Q: The target's only cysteine lies in a helix, among leucines and charged side chains, at the site this antibody Fv faces. The target is a bacterial plasmid stabilization system protein, or one domain of it: MPAVVRPTSAACADLLAAHDWYEHQSPGLGKDFVRMADAAFAGITRQPLLFPPVHRGLRRVLLRRFPYAVYYRVDDDAIRVIAVLHTAMDLGRLGER

The starting Fv is: VH: EVQLVESGGGLVQPGGSLRLSCAASGFTFSDYAMHWVRQAPGKGLEWVASISGYNGNTYYADSVKGRFTISADTSKNTAYLQMNSLRAEDTAVYYCARNSGPGKFSPSFDYWGQGTLVTVSS VL: DIQMTQSPSSLSASVGDRVTITCRASQSDDGLFAWYQQKPGKAPKLLIYSDDKLQSGVPSRFSGSRSGTDFTLTISSLQPEDFATYYCQQYYFWTLTDITFGQGTKVEIK

Predicted starting complex, target first:
């Protein structure tokens, strides 16, 4: 059975902030962001090891249509999304997580 | 004024089917997830099913998976619960509820309907 | 599976009393808690969401708090309209599954 992908509290804050920012730019754009994030999470569930680690065991997948990346760990039988960040942001923010 | 009105409850024999409806008004229906929560007589609340307003994805409690189907028709501002292969333990008041946050964010339930009674009895 | 135990199952109290109701989760995770009030024959009403945030229109005598796996609803000074059954709910911020309710606490007049 595929493992459930659950974002951390910090990753949830990332998702909401991005949703609210895009929705403020144009009604419906936050909805599209959520759809692309959901598609990325589904891809991680199907092939959690598809992409190699990029930093300290963290893996990364890019969202379609939006300049955001999903950062996650695969630990035994668990998949944890620790951040959803704009691709221009400093990777140092991952250390705070 | 946000309103949710359930309908379609009634008496049905074991193995039968019912379709519940939740007519919504006073908000942009497609911006919110919708939920079904049931309460057996004299018992507590049990989450049953959810549907996301953003992408239409559906989620079910294990107790109803494979027997119940949640759906929505955004043109009618209505959520549905198709209940098949009904059992005595499905006897309950069924509430529909609106997700507190937009889309699937923060699924506490800020508005509830009045409920509709489903009785499964020989 | 996350299991919750809500306690007490019932209590008797007088107007003006401070009332505390607790839900305990079986394990610590990223789950959030909400609290609902239900009067006989009526639908539940949301009081508290995200552990400690007061829903609009709910009196300030209601508060929520979290300590580890213990989630607490407090009514600072019980009013006649507060005699009801209270339910906690555990949920996750970004998922529409794994939604769980406590067994309920009936608050009765002494």
């Amino acid at each position: 059975m595929p493992a459930v992908v659950r974002p951390t509290s910090a990753a949830c804050a990332d998702l909401l902030a991005a949703h609210d920012w895009y929705e403020h730019q144009s009604p419906g754009l936050g909805k599209d962001f959520v759809r692309m994030a959901d598609a990325a999470f589904a891809g991680i569930t199907r092939q959690p090891l598809l992409f190699p680690p990029v930093h300290r065991g963290l893996r990364r997948v890019l969202l379609r249509r939006f300049p955001y990346a999903v950062y996650y760990r695969v630990d035994d039988d668990a998949i944890r999304v620790i951040a959803v960040l704009h691709t221009a942001m400093d990777l140092g923010r991952l250390g705070e997580r | 004024e946000v309103q949710l009105v359930e309908s379609g409850g009634g008496l049905v024999q074991p193995g039968g089917s019912l379709r519940l409806s939740c007519a919504a008004s006073g908000f942009t229906f497609s911006d919110y997830a919708m939920h079904w929560v049931r309460q057996a007589p004299g018992k507590g609340l049990e989450w049953v099913a959810s549907i996301s307003g953003y992408n239409g994805n559906t989620y079910y409690a294990d107790s109803v998976k494979g027997r119940f189907t949640i759906s929505a028709d955004t043109s009618k501002n209505t959520a549905y619960l198709q209940m098949n292969s009904l059992r005595a333990e499905d006897t309950a008041v069924y509430y529909c509820a609106r997700n507190s946050g937009p889309g699937k964010f923060s699924p506490s339930f800020d508005y509830w309907g009045q409920g509709t009674l489903v009785t499964v009895s020989s | 599976d996350i299991q919750m135990t809500q306690s007490p199952s019932s209590l008797s109290a007088s107007v003006g009393d401070r009332v505390t109701i607790t839900c305990r989760a079986s394990q610590s995770d990223d789950g959030l808690f909400a609290w609902y009030q239900q009067k006989p024959g009526k639908a539940p009403k949301l009081l508290i969401y995200s552990d400690d945030k007061l829903q609009s229109g709910v009196p300030s005598r209601f508060s929520g708090s979290r300590s580890g796996t213990d989630f607490t609803l407090t009514i600072s000074s019980l009013q006649p309209e507060d005699f009801a059954t209270y339910y906690c709910q555990q949920y996750y911020f970004w998922t529409l599954t794994d939604i769980t309710f406590g067994q309920g606490t009936k608050v009765e007049i002494k």

How should I read what follows?

A: Every structure here, and every gain, loss or tie, is a computed estimate rather than a measurement. H: and L: mark the binder's heavy and light chains, each numbered sequentially, and unprefixed residues are the target's. Each mutant is compared with the parent, the best design so far.

Q: H:Gly103, in CDR-H3, has no lasting contact with the target. What does H:G103L do?

A: Predicted binding is essentially unchanged, so the parent stays. The leucine reaches Val34 and Arg35, but the pose shifts: H:Tyr54 leaves Lys31 and Val34, and H:Phe105 leaves Leu15. The gains and losses seem to cancel.

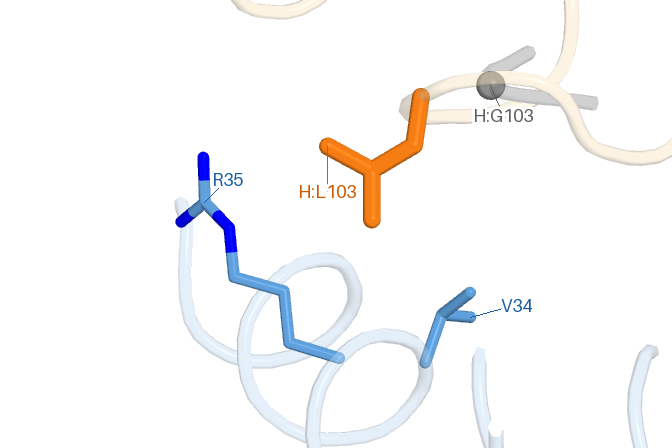
H:G103L beside Val34 and Arg35, with the old side chain gray, the new one orange and target residues blue. Only one of the repeated predictions is pictured each time, with dashes for its possible hydrogen bonds; the description keeps to bonds found in a majority of the models.

Q: In the same loop, H:Pro102 rests on His19, and H:Phe105 on Leu15, Leu16, His19 and Val34. What about H:P102V with H:F105I?

A: The pair is predicted to weaken binding, and the mutant cannot be placed reliably. Proline restrains a loop and phenylalanine covers a broad hydrophobic patch, so either loss could matter.

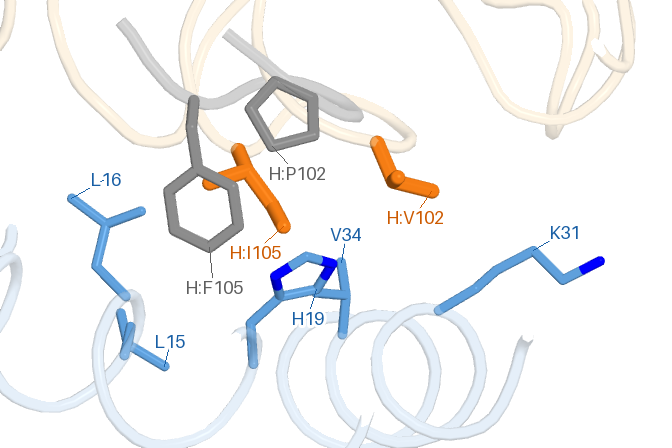
H:P102V and H:F105I with Leu15, Leu16, His19, Lys31 and Val34.

Q: L:Trp94, in CDR-L3, lies against Pro7, Leu15, Val34, Asp38 and Phe41. How does L:W94R fare?

A: It comes out behind in the prediction, with an uncertain pose. Arginine could in principle pair with Asp38, but the other neighbors are nonpolar and probably suit an indole better than a charge.

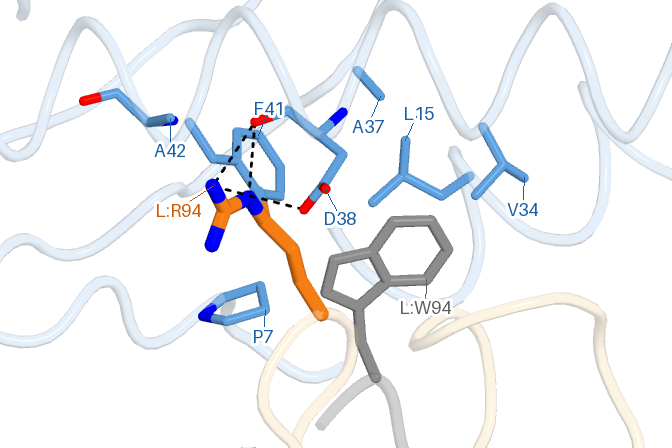
L:W94R among Pro7, Leu15, Val34, Asp38 and Phe41.

Q: H:Ser30 in CDR-H1 grazes Lys31, and L:Asp29 in CDR-L1 grazes Arg6. What happens with H:S30I and L:D29E?

A: Predicted binding is reduced, and no dependable pose emerges. Such marginal contacts don't explain the drop, and neither mutation can be singled out.

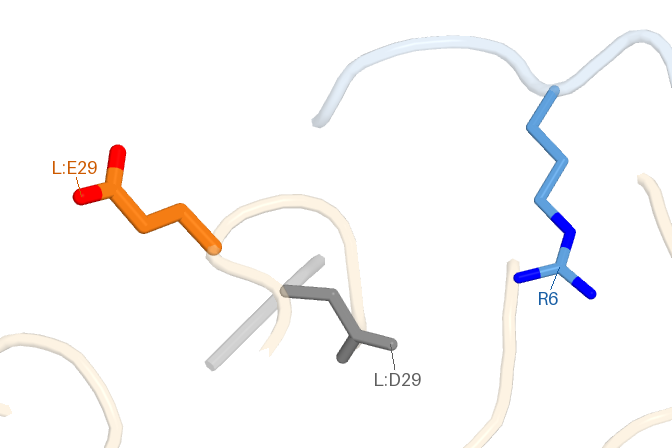
L:D29E near Arg6.

Q: L:Asp30 sits against Thr8. What is the effect of L:D30N?

A: It is predicted to be deleterious, leaving the binder's placement in doubt. Asparagine keeps the size but drops the charge, which suggests that a carboxylate is useful here, near Arg80.

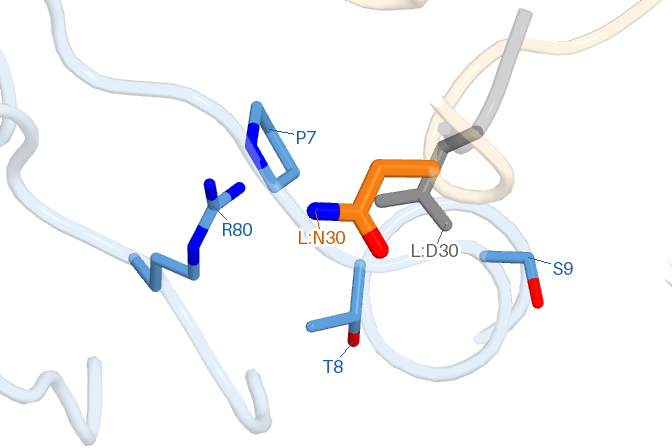
L:D30N with Pro7, Thr8, Ser9 and Arg80.

Q: L:Lys53, in CDR-L2, makes no consistent contact, while L:Phe93, in CDR-L3, touches Cys12 and Leu16. What about L:K53R with L:F93M?

A: Predicted binding is greatly improved, and this mutant becomes the parent. L:Arg53 lies against Leu16 and forms a salt bridge with Asp20, while L:Met93 keeps Cys12 and Leu16 and adds Pro7. The pose shifts, moving H:Tyr54 from Lys31 and Val34 onto Arg35, and H:Pro102 from His19 onto Lys31 and Val34. Arginine's reach and methionine's flexibility may both help, but the credit belongs to the pair.

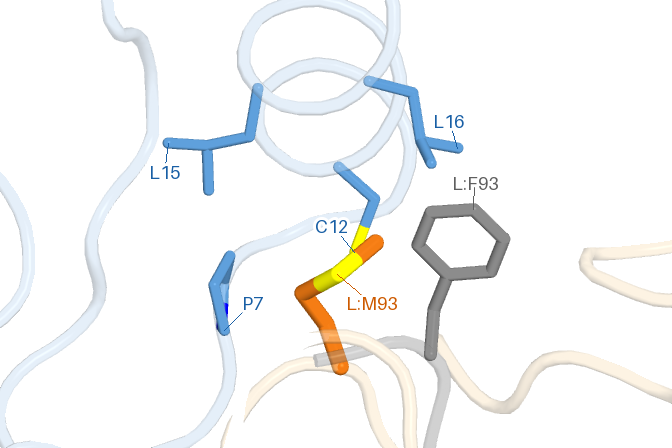
L:F93M with Pro7, Cys12, Leu15 and Leu16.

Q: Now L:Asp29 just brushes Ser9, and L:Met93 contacts Pro7, Cys12 and Leu16. What do L:D29I and the reversion L:M93F give?

A: They come out far behind in the prediction, without a trustworthy pose. A rigid ring may fit the shifted interface poorly, though the isoleucine could equally be responsible.

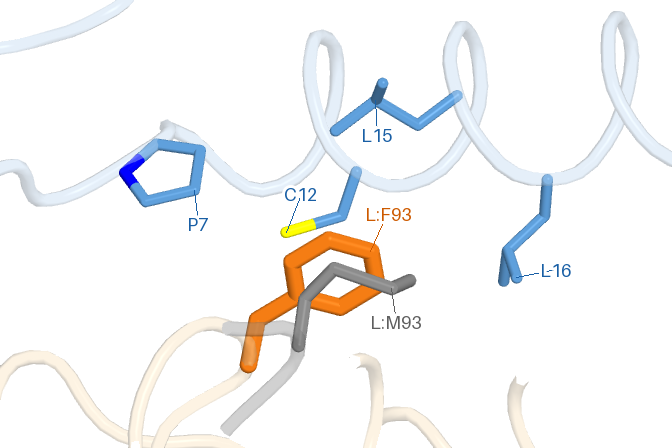
L:M93F with Pro7, Cys12, Leu15 and Leu16.

Q: H:Tyr54, in CDR-H2, leans on Arg35 and Asp38, and H:Phe105 still covers Leu15, Leu16, His19 and Val34. How about H:Y54L with H:F105I?

A: Predicted binding is sharply reduced, and the complex is poorly defined. Both mutations trade a flat ring for a smaller branched side chain, which plausibly covers these helical surfaces less well.

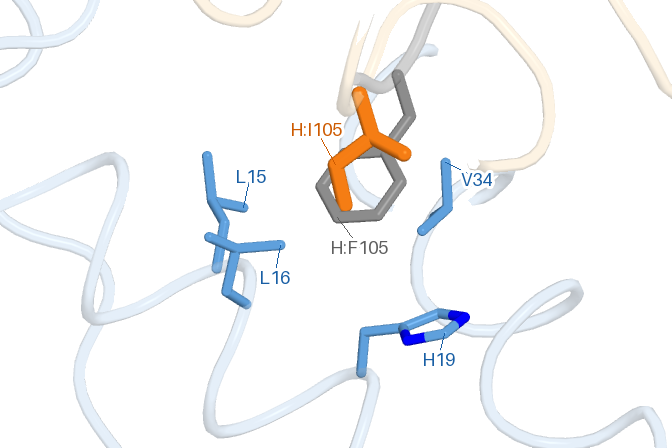
H:F105I with Leu15, Leu16, His19 and Val34.

Q: L:Arg53 contacts Leu16 and Asp20, and L:Tyr92, in CDR-L3, lies along Arg6. What follows from L:R53P with L:Y92S?

A: The combination is predicted to be strongly deleterious, and its pose is unreliable. Proline cannot form the salt bridge and may distort the loop, while serine offers Arg6 little surface. Their shares can't be separated.

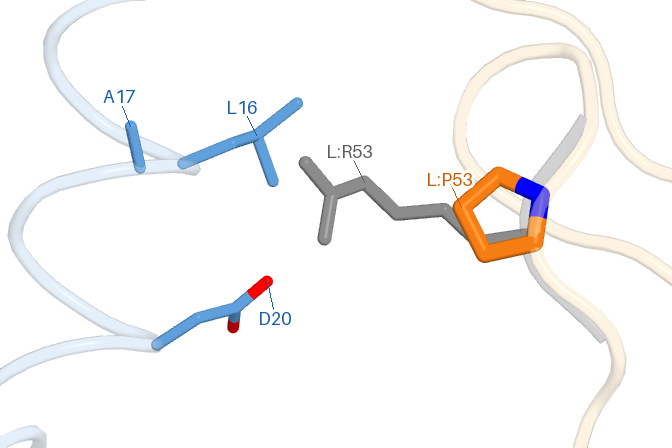
L:R53P near Leu16, Ala17 and Asp20, with the mutant laid onto the parent's pose.

Q: In this parent, L:Asp30 touches Thr8, hydrogen-bonds to Ser9's backbone and side chain, and pairs with Arg80. L:Arg53 spans Leu16 and Asp20. What about L:D30E with L:R53K?

A: Together they are predicted to weaken binding. The glutamate keeps Thr8 and the Ser9 backbone bond, and the lysine keeps Leu16, but both salt bridges and the Ser9 side-chain bond disappear. L:Met93 also loses Leu16, and L:Trp94 loses Ala37. Keeping the charges apparently isn't enough when the geometry changes.

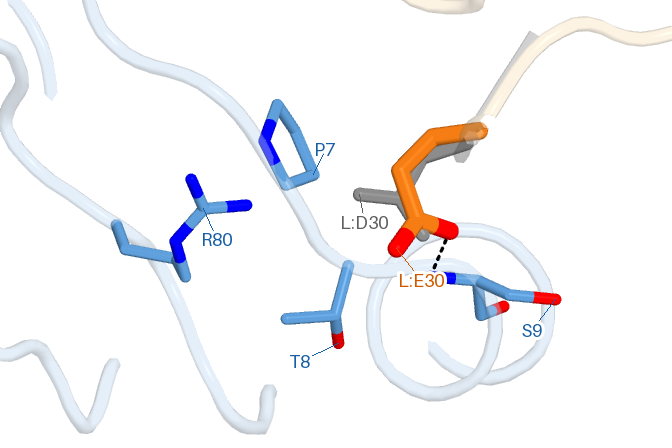
L:D30E with Pro7, Thr8, Ser9 and Arg80.

Q: L:Trp94 now nestles among Leu15, Val34, Ala37, Asp38 and Phe41, with a hydrogen bond to Asp38. What does L:W94R do in this setting?

A: It falls far behind in the prediction, and no clear pose is found. Tryptophan supplies both a large nonpolar face and a hydrogen-bond donor. Arginine can donate too, but would probably bury its charge among hydrophobic residues.

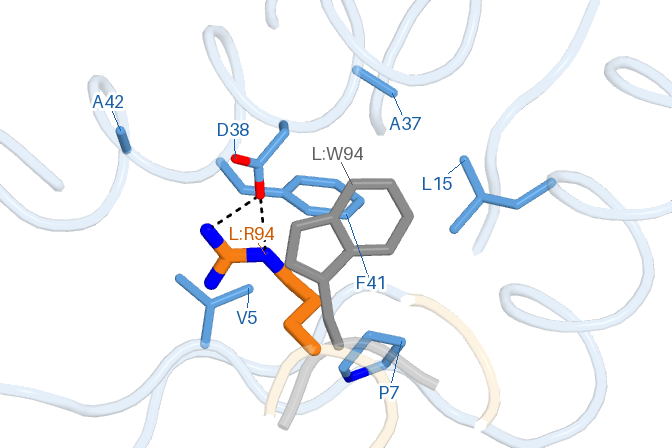
L:W94R among Pro7, Leu15, Ala37, Asp38 and Phe41.

Q: L:Ser50, in CDR-L2, only skims Leu16. How does L:S50L turn out?

A: Predicted binding is greatly reduced. The new leucine does pack against Leu16, so the contacts don't explain the loss. A branched side chain may crowd the neighboring loops.

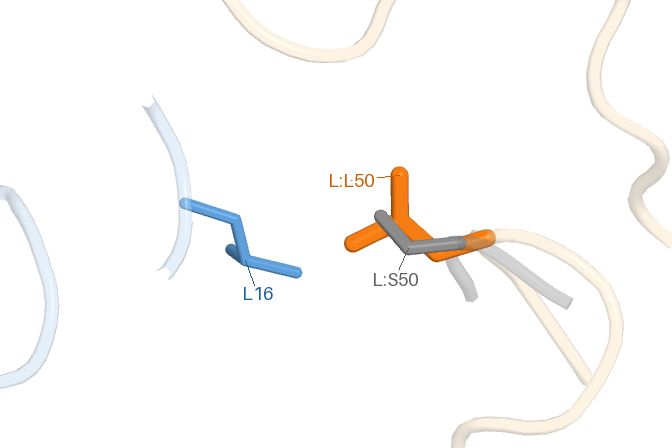
L:S50L beside Leu16.

Q: H:Asp31, in CDR-H1, forms salt bridges with Lys31 and Arg35, and L:Tyr92 rests on Arg6. What about H:D31N with L:Y92F?

A: The mutant comes out behind in the prediction. The phenylalanine stays on Arg6, but the asparagine merely touches Lys31, without the salt bridges. L:Asp30 also loses Thr8 and its bonds to Ser9. The missing charge is a plausible cause, though the missing hydroxyl may contribute.

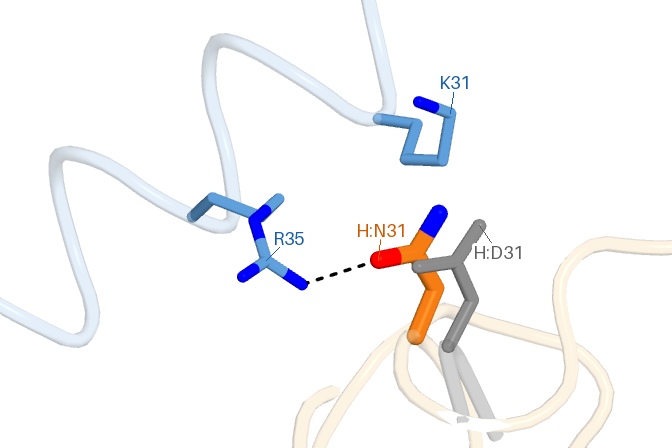
H:D31N with Lys31 and Arg35.

Q: Take H:Phe105, on Leu15, Leu16, His19 and Val34, and L:Tyr92, on Arg6. What do H:F105S and L:Y92Q do?

A: They are predicted to weaken binding severely, and the binder has no convincing placement. Serine probably leaves the hydrophobic patch uncovered, and glutamine takes away the ring beside Arg6.

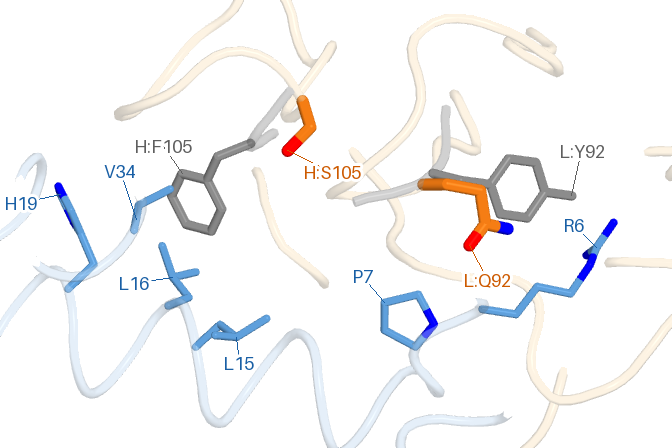
H:F105S and L:Y92Q with Arg6, Leu15, Leu16, His19 and Val34.

Q: And L:D30E alone, replacing the aspartate that engages Thr8, Ser9 and Arg80?

A: Predicted binding is reduced. Glutamate keeps all those interactions here, so lost contacts aren't the explanation. Its extra methylene may add strain or flexibility. Together with the asparagine result, this suggests that both charge and length matter.

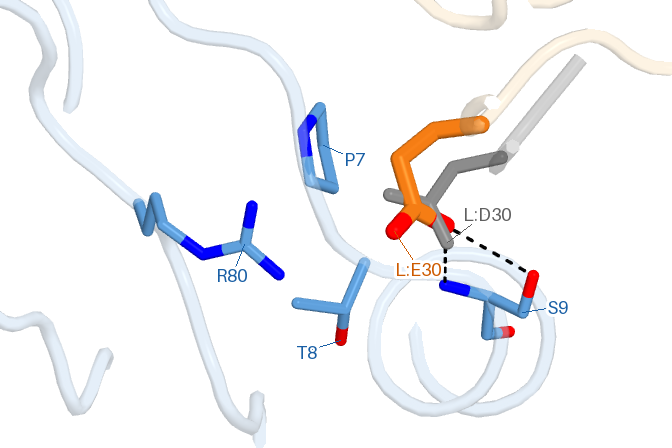
L:D30E with Pro7, Thr8, Ser9 and Arg80.

Q: Back at L:Ser50, with its faint touch on Leu16, what about L:S50Y?

A: That is predicted to be deleterious. The tyrosine packs against Cys12 and Leu16 and hydrogen-bonds to the backbone of Ala13, while L:Met93 moves from Leu16 to Leu15. Bulk here may disturb existing packing, although size can't be the whole story, since leucine fares worse.

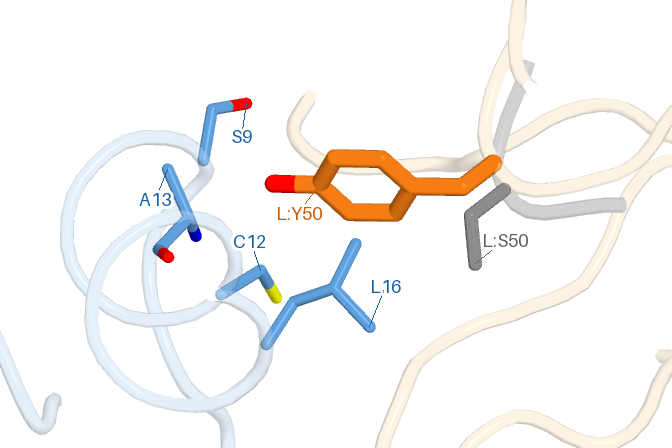
L:S50Y with Ser9, Cys12, Ala13 and Leu16.

Q: L:Asp51, also in CDR-L2, has no regular contact with the target. What does L:D51N do?

A: It is predicted to strengthen binding, and this mutant becomes the parent. The asparagine makes no regular contact either, so the cause appears indirect. Removing a negative charge might settle the loop carrying L:Arg53 or ease long-range repulsion from Asp20, but that is conjecture.

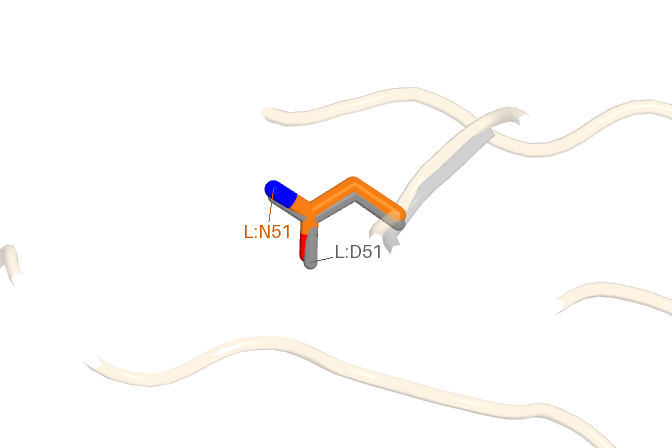
L:D51N, with no target residue close enough to be drawn.

Q: H:Phe105 covers Leu15, Leu16, His19 and Val34, and L:Thr95, in CDR-L3, just reaches Arg6. What about H:F105Y with L:T95R?

A: Predicted binding is sharply reduced, so the parent stays. The tyrosine keeps Leu16 and Val34 but loses Leu15 and His19. The arginine presses against Arg6, bringing like charges together, and L:Asp30 loses its salt bridge with Arg80. Repulsion and a hydroxyl in a nonpolar patch may both contribute.

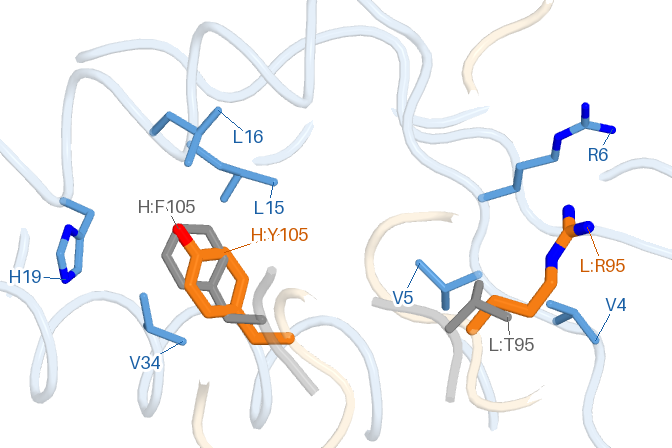
H:F105Y and L:T95R with Arg6, Leu15, Leu16, His19 and Val34.

Q: Which design is best overall?

A: The one carrying L:K53R, L:F93M and L:D51N. It comes out far ahead of the start in the prediction, with a confidently modelled interface. Its sequence is: VH: EVQLVESGGGLVQPGGSLRLSCAASGFTFSDYAMHWVRQAPGKGLEWVASISGYNGNTYYADSVKGRFTISADTSKNTAYLQMNSLRAEDTAVYYCARNSGPGKFSPSFDYWGQGTLVTVSS VL: DIQMTQSPSSLSASVGDRVTITCRASQSDDGLFAWYQQKPGKAPKLLIYSNDRLQSGVPSRFSGSRSGTDFTLTISSLQPEDFATYYCQQYYMWTLTDITFGQGTKVEIK

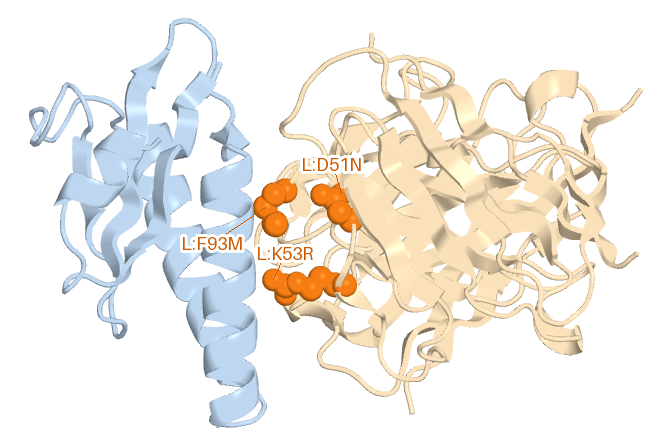
The whole final complex, with the target pale blue, the binder pale orange and side chains that differ from the start as orange spheres.

Q: So what does this target want from a binder?

A: The predictions favor a hydrophobic center ringed by matched charges. L:Trp94 fills the surface formed by Leu15, Val34, Ala37 and Phe41 and bonds to Asp38. H:Phe105 covers Leu15, Leu16, His19 and Val34, and flexible L:Met93 fits against Pro7, Cys12 and Leu16.

Around them, the predictions favor short, acidic L:Asp30 for Ser9 and Arg80, H:Asp31 for Lys31, and L:Arg53 for Asp20. L:Asp98 pairs with Arg6, though no mutant tests it. L:Tyr92 lies on Arg6, H:Tyr54 on Arg35 and Asp38, and H:Pro102 on Lys31 and Val34. In CDR-L2, small L:Ser50 and neutral L:Asn51 are preferred.

They disfavor arginine in place of L:Trp94, leucine or tyrosine in place of L:Ser50, and lengthening or neutralizing L:Asp30. Replacing the other aromatic rings at the interface or putting a positive charge beside Arg6 also looks unfavorable, although that evidence comes only from paired mutations. Added contacts alone are no guarantee of better predicted binding.